The target is bacterial phage shock protein A.

Target sequence: MTLKLKLDKAGKSRVDLLARVKLSHDKLKDLRERKASLEARALEALSKNVNPSLINEVAEEIARLENLITAEEQVLSNLEVSRDGVEKSSYSDSAAYRSV

Starting binder sequence: MSEEEKEELIKRKAEEYIEEIMEKIKEELAKYDLSEEERKRLGIQIIAKEGLKAKRKVAKEEGLTKEEGIEFNGELFKLFYERLQ

Predicted structure:
């Protein structure tokens, strides 16, 4: 594999990882916004004399979203580790290329 | 056990568990400089999670039905709101 082809392949892999990092960030933003909305609805419902069934449903959904957020935070952490490793390797390869 | 006796059990258990839940809320609130709205939202987040844990535990210990577990969680939130005032 030529140096140029190696750099091209590394660049595509990096672009793919950056896209996956962005998708994970977007998913987290959506999950967090949905949880915040439910939390606000729960507070409003409490101020208006709670319905136990409504509160239980909202509490279950808040807890479910928190679990999804925690899981996705781990996915993002792993992706960021992978991205940082590719960036370090890509920088080293680019430095070698420039010296040619 | 009569429906009235079970209702009183549910209230008693909710009063028992709300104390620990409120302490956890106070601990988390002390970590941050939060607005009143932010404090309320953090409290909701905590009681949503801790209330479901308590519901599962009490339901197992006392043989609560699904509907009775819902009433227990509702009672927890009512107590939380009263403590918030």
């Amino acid at each position: 594999m030529t140096l140029k082809l190696k750099l091209d392949k590394a660049g595509k892999s990096r672009v793919d990882l950056l896209a996956r990092v962005k998708l994970s960030h977007d998913k987290l933003k959506d999950l967090r916004e949905r949880k915040a909305s439910l939390e606000a609805r729960a507070l409003e419902a409490l101020s208006k004399n709670v319905n136990p069934s409504l509160i239980n449903e909202v509490a279950e959904e808040i807890a479910r979203l928190e679990n999804l957020i925690t899981a996705e935070e781990q996915v993002l952490s792993n992706l960021e580790v992978s991205r940082d490793g590719v960036e370090k390797s890509s920088y080293s390869d680019s430095a070698a290329y420039r010296s040619v | 056990m009569s429906e009235e006796e079970k209702e009183e059990l549910i209230k008693r258990k909710a009063e028992e568990y709300i104390e620990e839940i409120m302490e956890k809320i106070k601990e988390e609130l002390a970590k941050y400089d939060l607005s009143e709205e932010e404090r309320k939202r953090l409290g909701i987040q905590i009681i949503a999670k801790e209330g479901l844990k308590a519901k599962r535990k009490v339901a197992k210990e006392e043989g609560l039905t699904k509907e009775e577990g819902i009433e227990f969680n509702g009672e927890l939130f009512k107590l939380f709101y009263e403590r918030l005032q």

All structures and binding effects described here are computed estimates, and none has been tested by experiment.

## Variant 1

Claim: changing the binder's I to K at position 44, A to M at 48 and F to W at 77 improves predicted binding over the template (the best design so far, here the starting one). Agree or disagree?

Prediction: Disagree; it binds far worse, with no reliable pose. In the template, helix 2 sets I44 against target E39 and A42, and A48 against target A59 and I62. Helix 3 sets F77 against target L46, I55 and A59. Adding charge and bulk to this largely nonpolar patch may disrupt it.

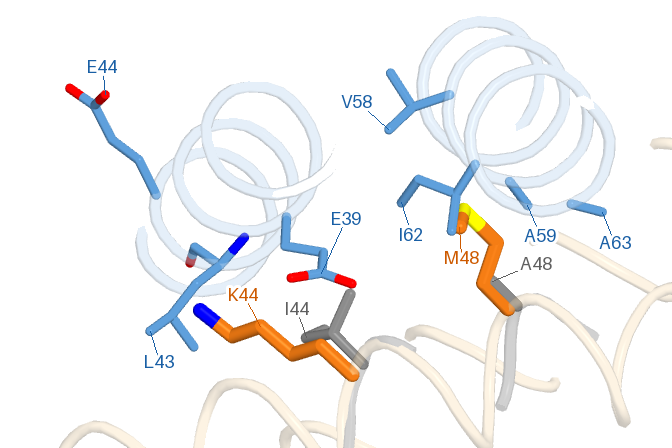
I to K at 44 and A to M at 48, overlaid on the template's pose near target E39, L43, A59 and I62, with old side chains gray, new ones orange and target residues blue. These views use one predicted model apiece and draw its polar contacts as dashes; the text counts only contacts that most of the models share.

## Variant 2

Is predicted binding diminished by I to L at position 70, N to F at 73 and F to W at 77?

Prediction: No, it is about the same, and the template stays. On helix 3, L70 keeps target N56 but trades P52 for S53. F73 replaces a hydrogen bond to target N56 with packing on I55, N56 and A59, while W77 trades target A59 for A42. Binder K55 loses its salt bridge to target E60, so gains and losses may cancel.

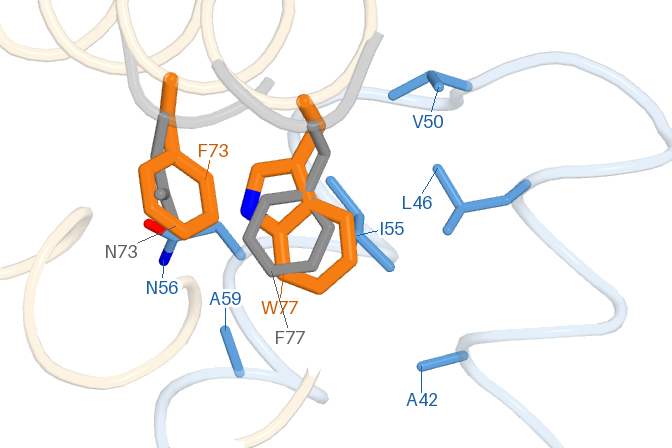
F to W at 77 and N to F at 73, with target A42, L46, I55, N56 and A59.

## Variant 3

Explain whether the binder gains or loses predicted affinity with E to N at position 71 and L to N at 84.

Prediction: It loses affinity. E71 rests on target P52, which N71 only grazes, and N84 gives up the faint contact of L84 with target L43. Binder F80 also leaves target L46. Thinner packing along helix 3 is a likely cause.

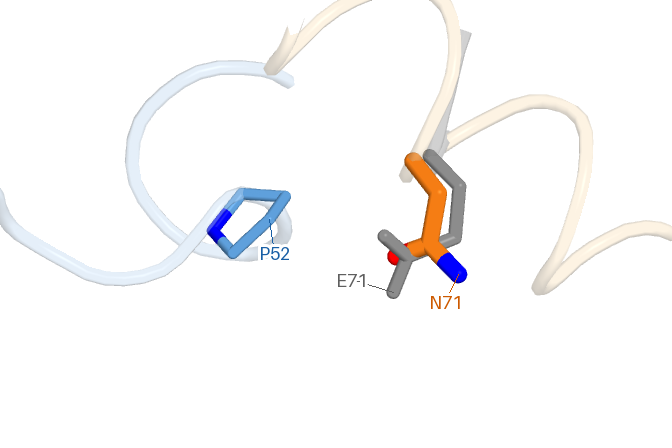
E to N at 71, with target P52.

## Variant 4

Would Q to M at position 45, K to A at 55 and I to F at 70 help or hurt the modeled interaction?

Prediction: Hurt, badly; no dependable pose emerges. In the template, Q45 hydrogen-bonds to target K35, K55 bonds to target N56 and E60, and I70 lies against target P52 and N56. Methionine and alanine cannot replace those polar links, although the ring at 70 may share the blame.

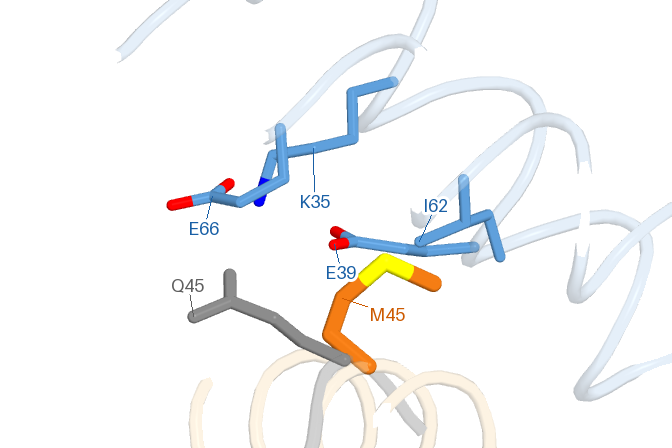
Q to M at 45, overlaid on the template's pose near target K35, E39, I62 and E66.

## Variant 5

True or false: Q to Y at position 45 and Y to T at 81 weaken predicted binding.

Prediction: True, greatly, and the model cannot place the binder with confidence. Tyrosine may be too bulky where Q45 meets target K35. On helix 3, threonine is probably too short to cover target L46 and S47 as Y81 does.

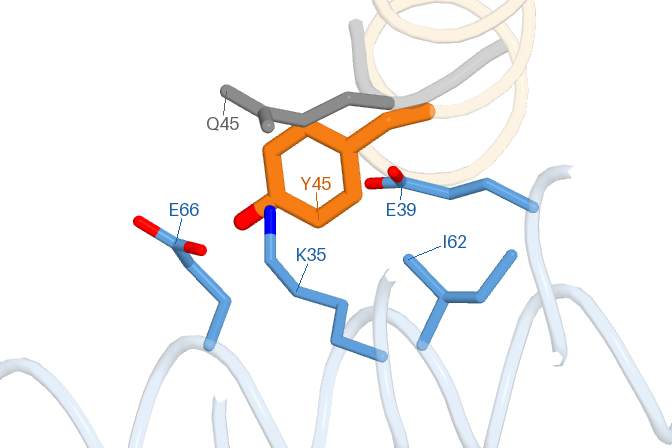
Q to Y at 45, overlaid on the template's pose near target K35, E39, I62 and E66.

## Variant 6

What happens to predicted affinity with Q to L at position 45, A to R at 48 and E to F at 71?

Prediction: It falls sharply, leaving no trustworthy pose. Leucine cannot hydrogen-bond to target K35, and a ring replaces the glutamate beside target P52. Arginine brings length and charge where A48 fits against target A59 and I62. Any of these could be responsible.

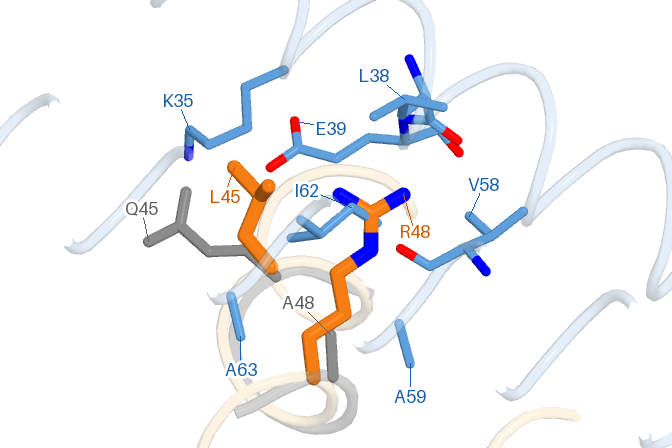
Q to L at 45 and A to R at 48, overlaid on the template's pose near target K35, E39, A59 and I62.

## Variant 7

Claim: Q to S at position 45 and G to A at 69 give a better predicted binder. Agree or disagree?

Prediction: Agree, it binds better and becomes the template. S45 keeps the hydrogen bond to target K35 with a shorter side chain, and binder R41 adds packing on target E39. Like the glycine before it, A69 has no lasting target contact, but alanine may steady helix 3. Either change could supply the gain.

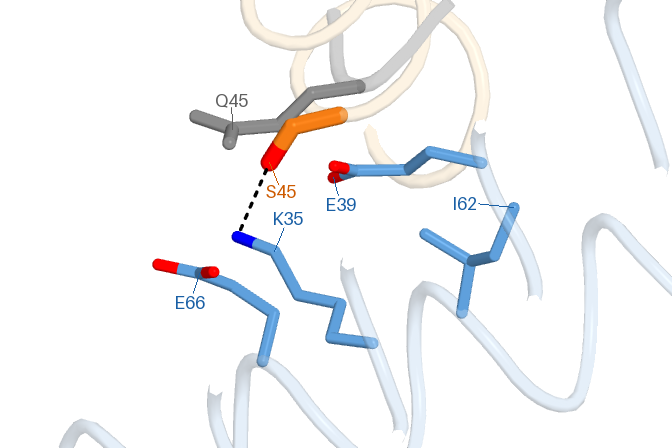
Q to S at 45, with target K35, E39, I62 and E66.

## Variant 8

Is modeled binding diminished by K to M at position 40, K to T at 55 and Y to S at 81?

Prediction: Yes, severely, and the pose becomes uncertain. Methionine might mimic the packing of K40 on target L43. Threonine, however, cannot form the salt bridge of K55 with target E60, and serine lacks the ring that covers target L46 and S47. Those two losses seem the likelier causes.

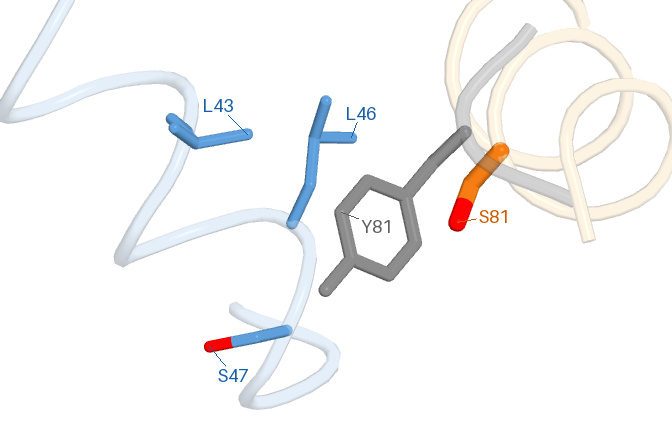
Y to S at 81, with target L43, L46 and S47.

## Variant 9

Explain whether predicted affinity is gained or lost with K to I at position 24, N to L at 73 and F to W at 80.

Prediction: It is gained, and all three changes carry forward. F80 has no stable target contact in the template, whereas the larger W80 reaches target L43 and L46, plausibly burying more nonpolar surface. L73 packs against target N56 in place of a hydrogen bond. Position 24, on helix 1, makes no steady contact either way.

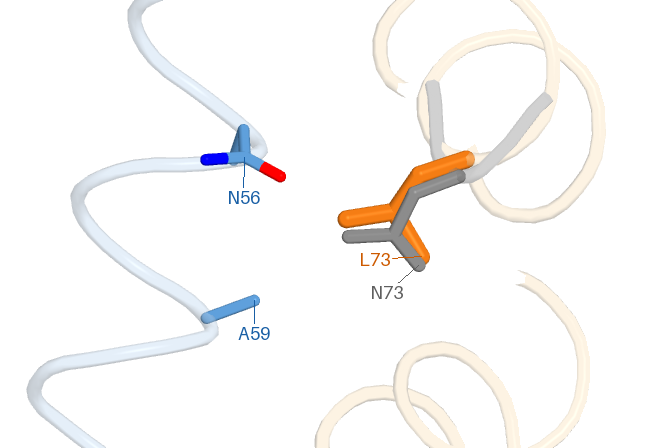
N to L at 73, with target N56 and A59.

## Variant 10

Would E to Y at position 37, F to I at 77 and Y to V at 81 help or hurt predicted binding?

Prediction: Hurt, by a wide margin. I77 keeps target L46 and I55 but loses A59, and V81 keeps target L46 but loses S47. Binder W80 also comes away from target L43 and L46. Y37, on helix 2, merely brushes target A40. The smaller branched side chains probably cannot fill the space the rings occupy.

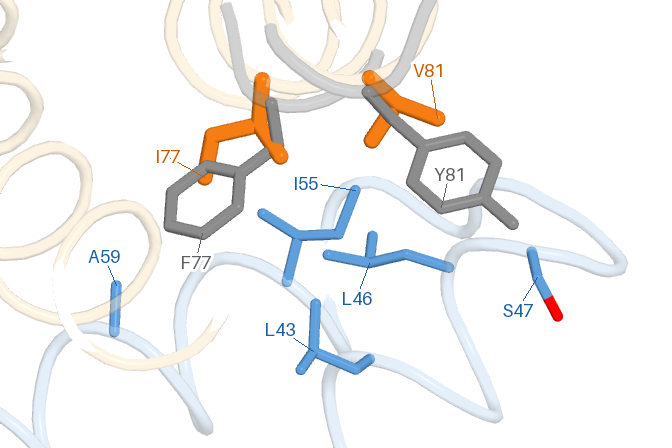
F to I at 77 and Y to V at 81, with target L46, S47, I55 and A59.

## Variant 11

True or false: A to G at position 48 and L to M at 52 make a weaker predicted binder.

Prediction: True, much weaker. Glycine removes the methyl group that meets target A59 and I62, and may also loosen helix 2. M52 lies against target E60 just as L52 does, so the visible loss is at 48, though neither change is tested alone.

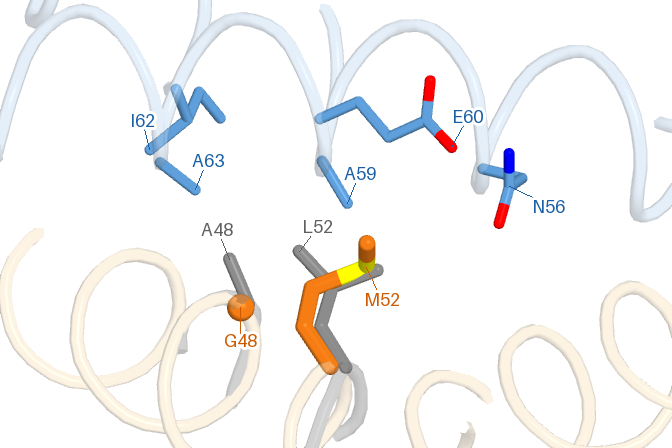
L to M at 52 and A to G at 48, with target A59, E60 and I62.

## Variant 12

What happens to modeled affinity with I to F at position 44 and K to H at 78?

Prediction: It falls. F44 keeps target A42 and L43, leaves E39 and reaches L46, V58 and I62. Meanwhile binder A48 loses target I62, suggesting that the ring crowds its neighbor. H78 drops the faint contacts of K78 with target L46 and V50. Touching more of the target need not mean fitting it better.

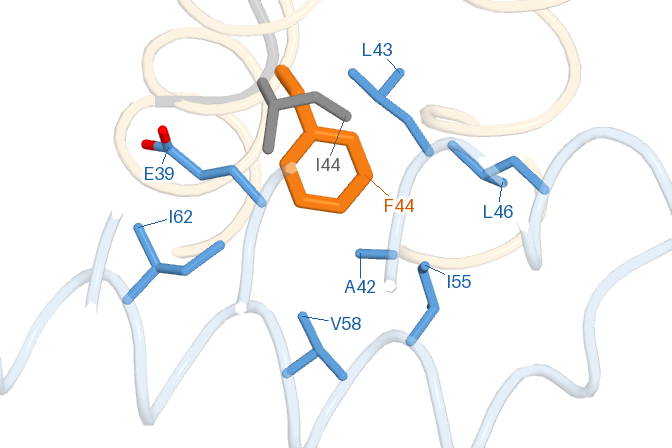
I to F at 44, with target E39, A42, L43, L46, V58 and I62.

## Variant 13

Claim: L to F at position 52, E to D at 71 and K to T at 78 strengthen predicted binding. Agree or disagree?

Prediction: Disagree; it binds far worse. F52 still rests on target E60, D71 skims target P52 as E71 does, and T78 loses only marginal contacts with target L46 and V50. These small differences do not explain so large a drop.

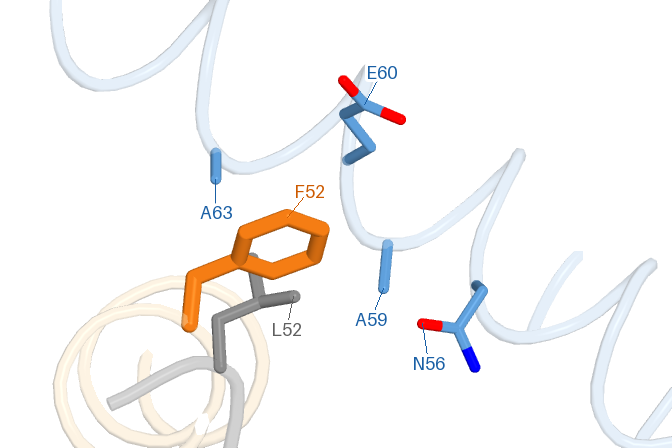
L to F at 52, with target N56, A59, E60 and A63.

## Variant 14

Is predicted binding diminished by L to A at position 52 and Y to Q at 81?

Prediction: Yes, greatly. Where L52 packs against target E60, A52 scarcely reaches E60 and A63. Q81 keeps target L46 and hydrogen-bonds to its backbone, but gives up S47. Binder W80 loses target L43, while binder R56 gains a salt bridge to target E60. The new polar links apparently cannot repay the lost packing.

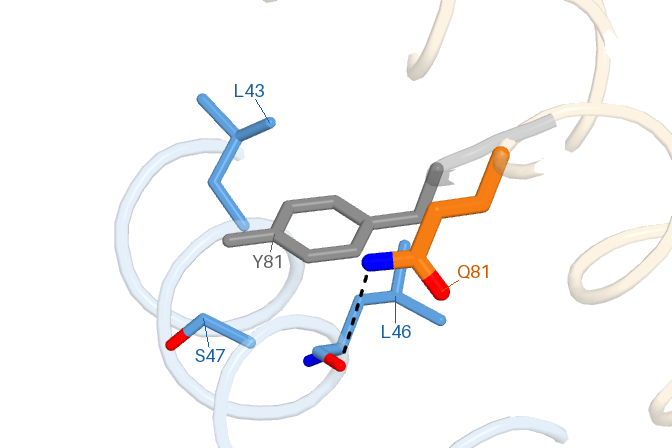
Y to Q at 81, with target L43, L46 and S47.

## Variant 15

Explain whether the binder gains or loses modeled affinity with E to Y at position 37, I to V at 44 and K to E at 78.

Prediction: It gains affinity and is the new template. V44 keeps target E39 and L43 while releasing A42. E78 settles against the target's loop residue V50, which K78 only grazes, and Y37 lightly touches target A40 and L43. Binder S45 no longer bonds to target K35. Firmer contact at the loop may help, but no change is isolated.

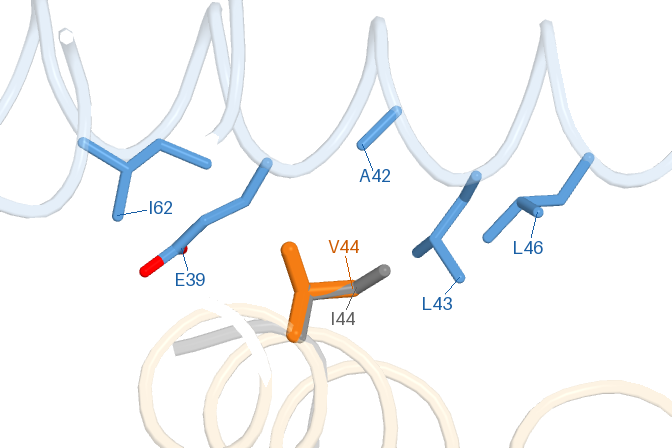
I to V at 44, with target E39, A42 and L43.

## Variant 16

Would K to L at position 40, R to M at 41 and A to M at 48 help or hurt the predicted interaction?

Prediction: Hurt. L40 retains target L43, and M48 retains target A59 and I62. M41 packs on target E39 and L43, but lacks the salt bridge of R41 to E39 and its contact with A36. Losing that charge pair is a plausible cause, as is extra bulk at 48.

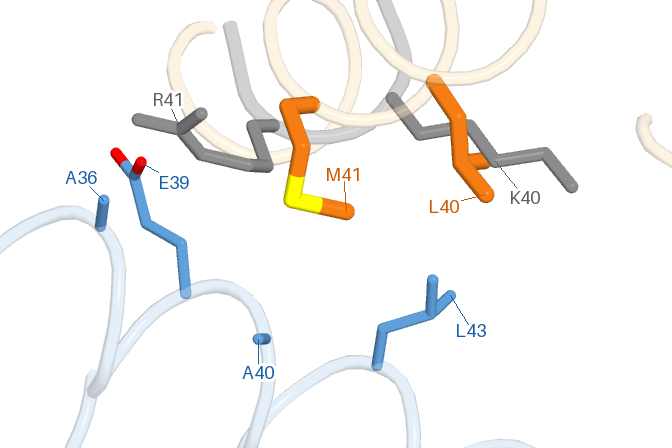
R to M at 41 and K to L at 40, with target A36, E39 and L43.

## Variant 17

True or false: V to I at position 44, E to D at 71 and G to A at 74 weaken modeled binding.

Prediction: False; binding barely shifts, and the template stays. I44 regains target A42. D71 loosens contact with target P52, while A74 picks it up in place of glycine's slight touch on target V50. Binder S45 switches its hydrogen bond from target E39 to K35. These look like even trades.

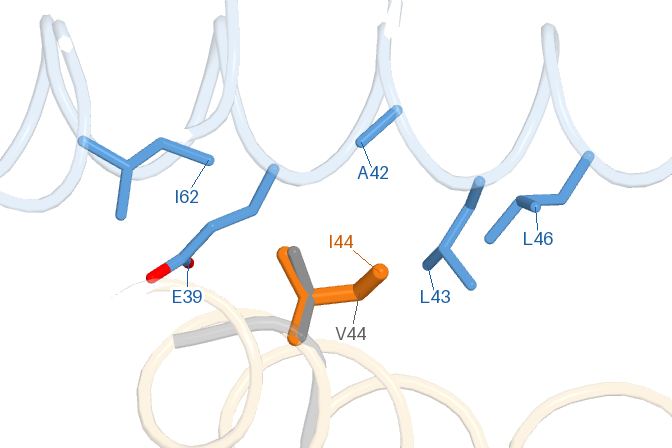
V to I at 44, with target E39, A42 and L43.

## Variant 18

What happens to predicted affinity with A to Q at position 48, I to Y at 70 and G to R at 74?

Prediction: It falls steeply, and no convincing pose remains. Each change enlarges a side chain facing the target: 48 at A59 and I62, 70 at P52 and N56, and 74 near V50. Crowding is a reasonable inference.

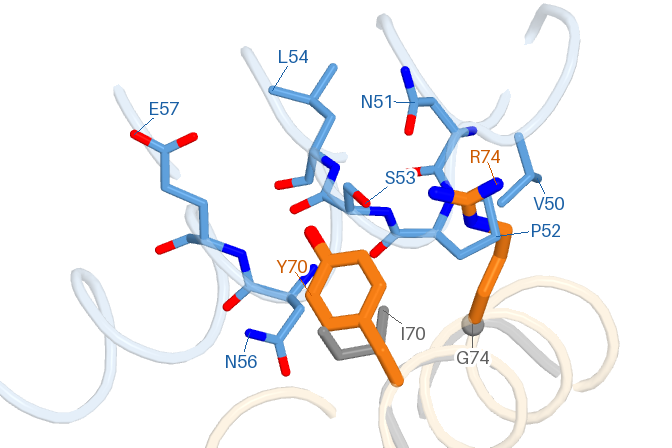
I to Y at 70 and G to R at 74, overlaid on the template's pose near target V50, P52, S53 and N56.

## What the predictions favor

The best design is variant 15, which also carries the changes of variants 7 and 9. It has a confidently modeled interface and is predicted to bind far better than the start.

Final binder sequence: MSEEEKEELIKRKAEEYIEEIMEIIKEELAKYDLSEYERKRLGVSIIAKEGLKAKRKVAKEEGLTKEEAIEFLGELFELWYERLQ

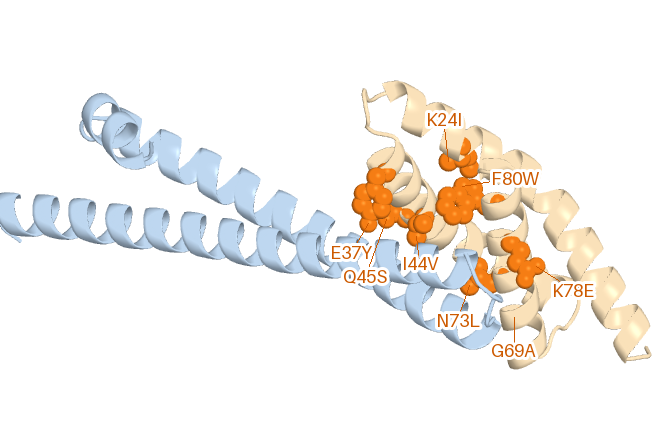
The final complex, with the target pale blue, the binder pale orange and side chains that differ from the start as orange spheres.

Binder helices 2 and 3 carry the interface. Because changes come in groups, each preference is an inference.

On helix 2, the predictions favor valine or isoleucine at 44 against target E39 and L43, alanine at 48 against target A59 and I62, and leucine at 52 against target A59 and E60. Around that packing, they favor R41 paired with target E39, K55 bonded to target N56 and E60, and a small polar serine at 45 near target K35 and E39.

On helix 3, they favor aromatic side chains at 77, 80 and 81, covering target L43, L46, S47, I55 and A59. Near target V50, P52 and N56, they favor isoleucine or leucine at 70, leucine at 73, a small residue at 74 and glutamate at 78.

They disfavor lysine or phenylalanine at 44, bulky or nonpolar residues at 45, and rings at 70. They also argue against every replacement tried for A48 or L52, against removing the positive charges at 41 or 55, and against giving up the rings at 77 or 81.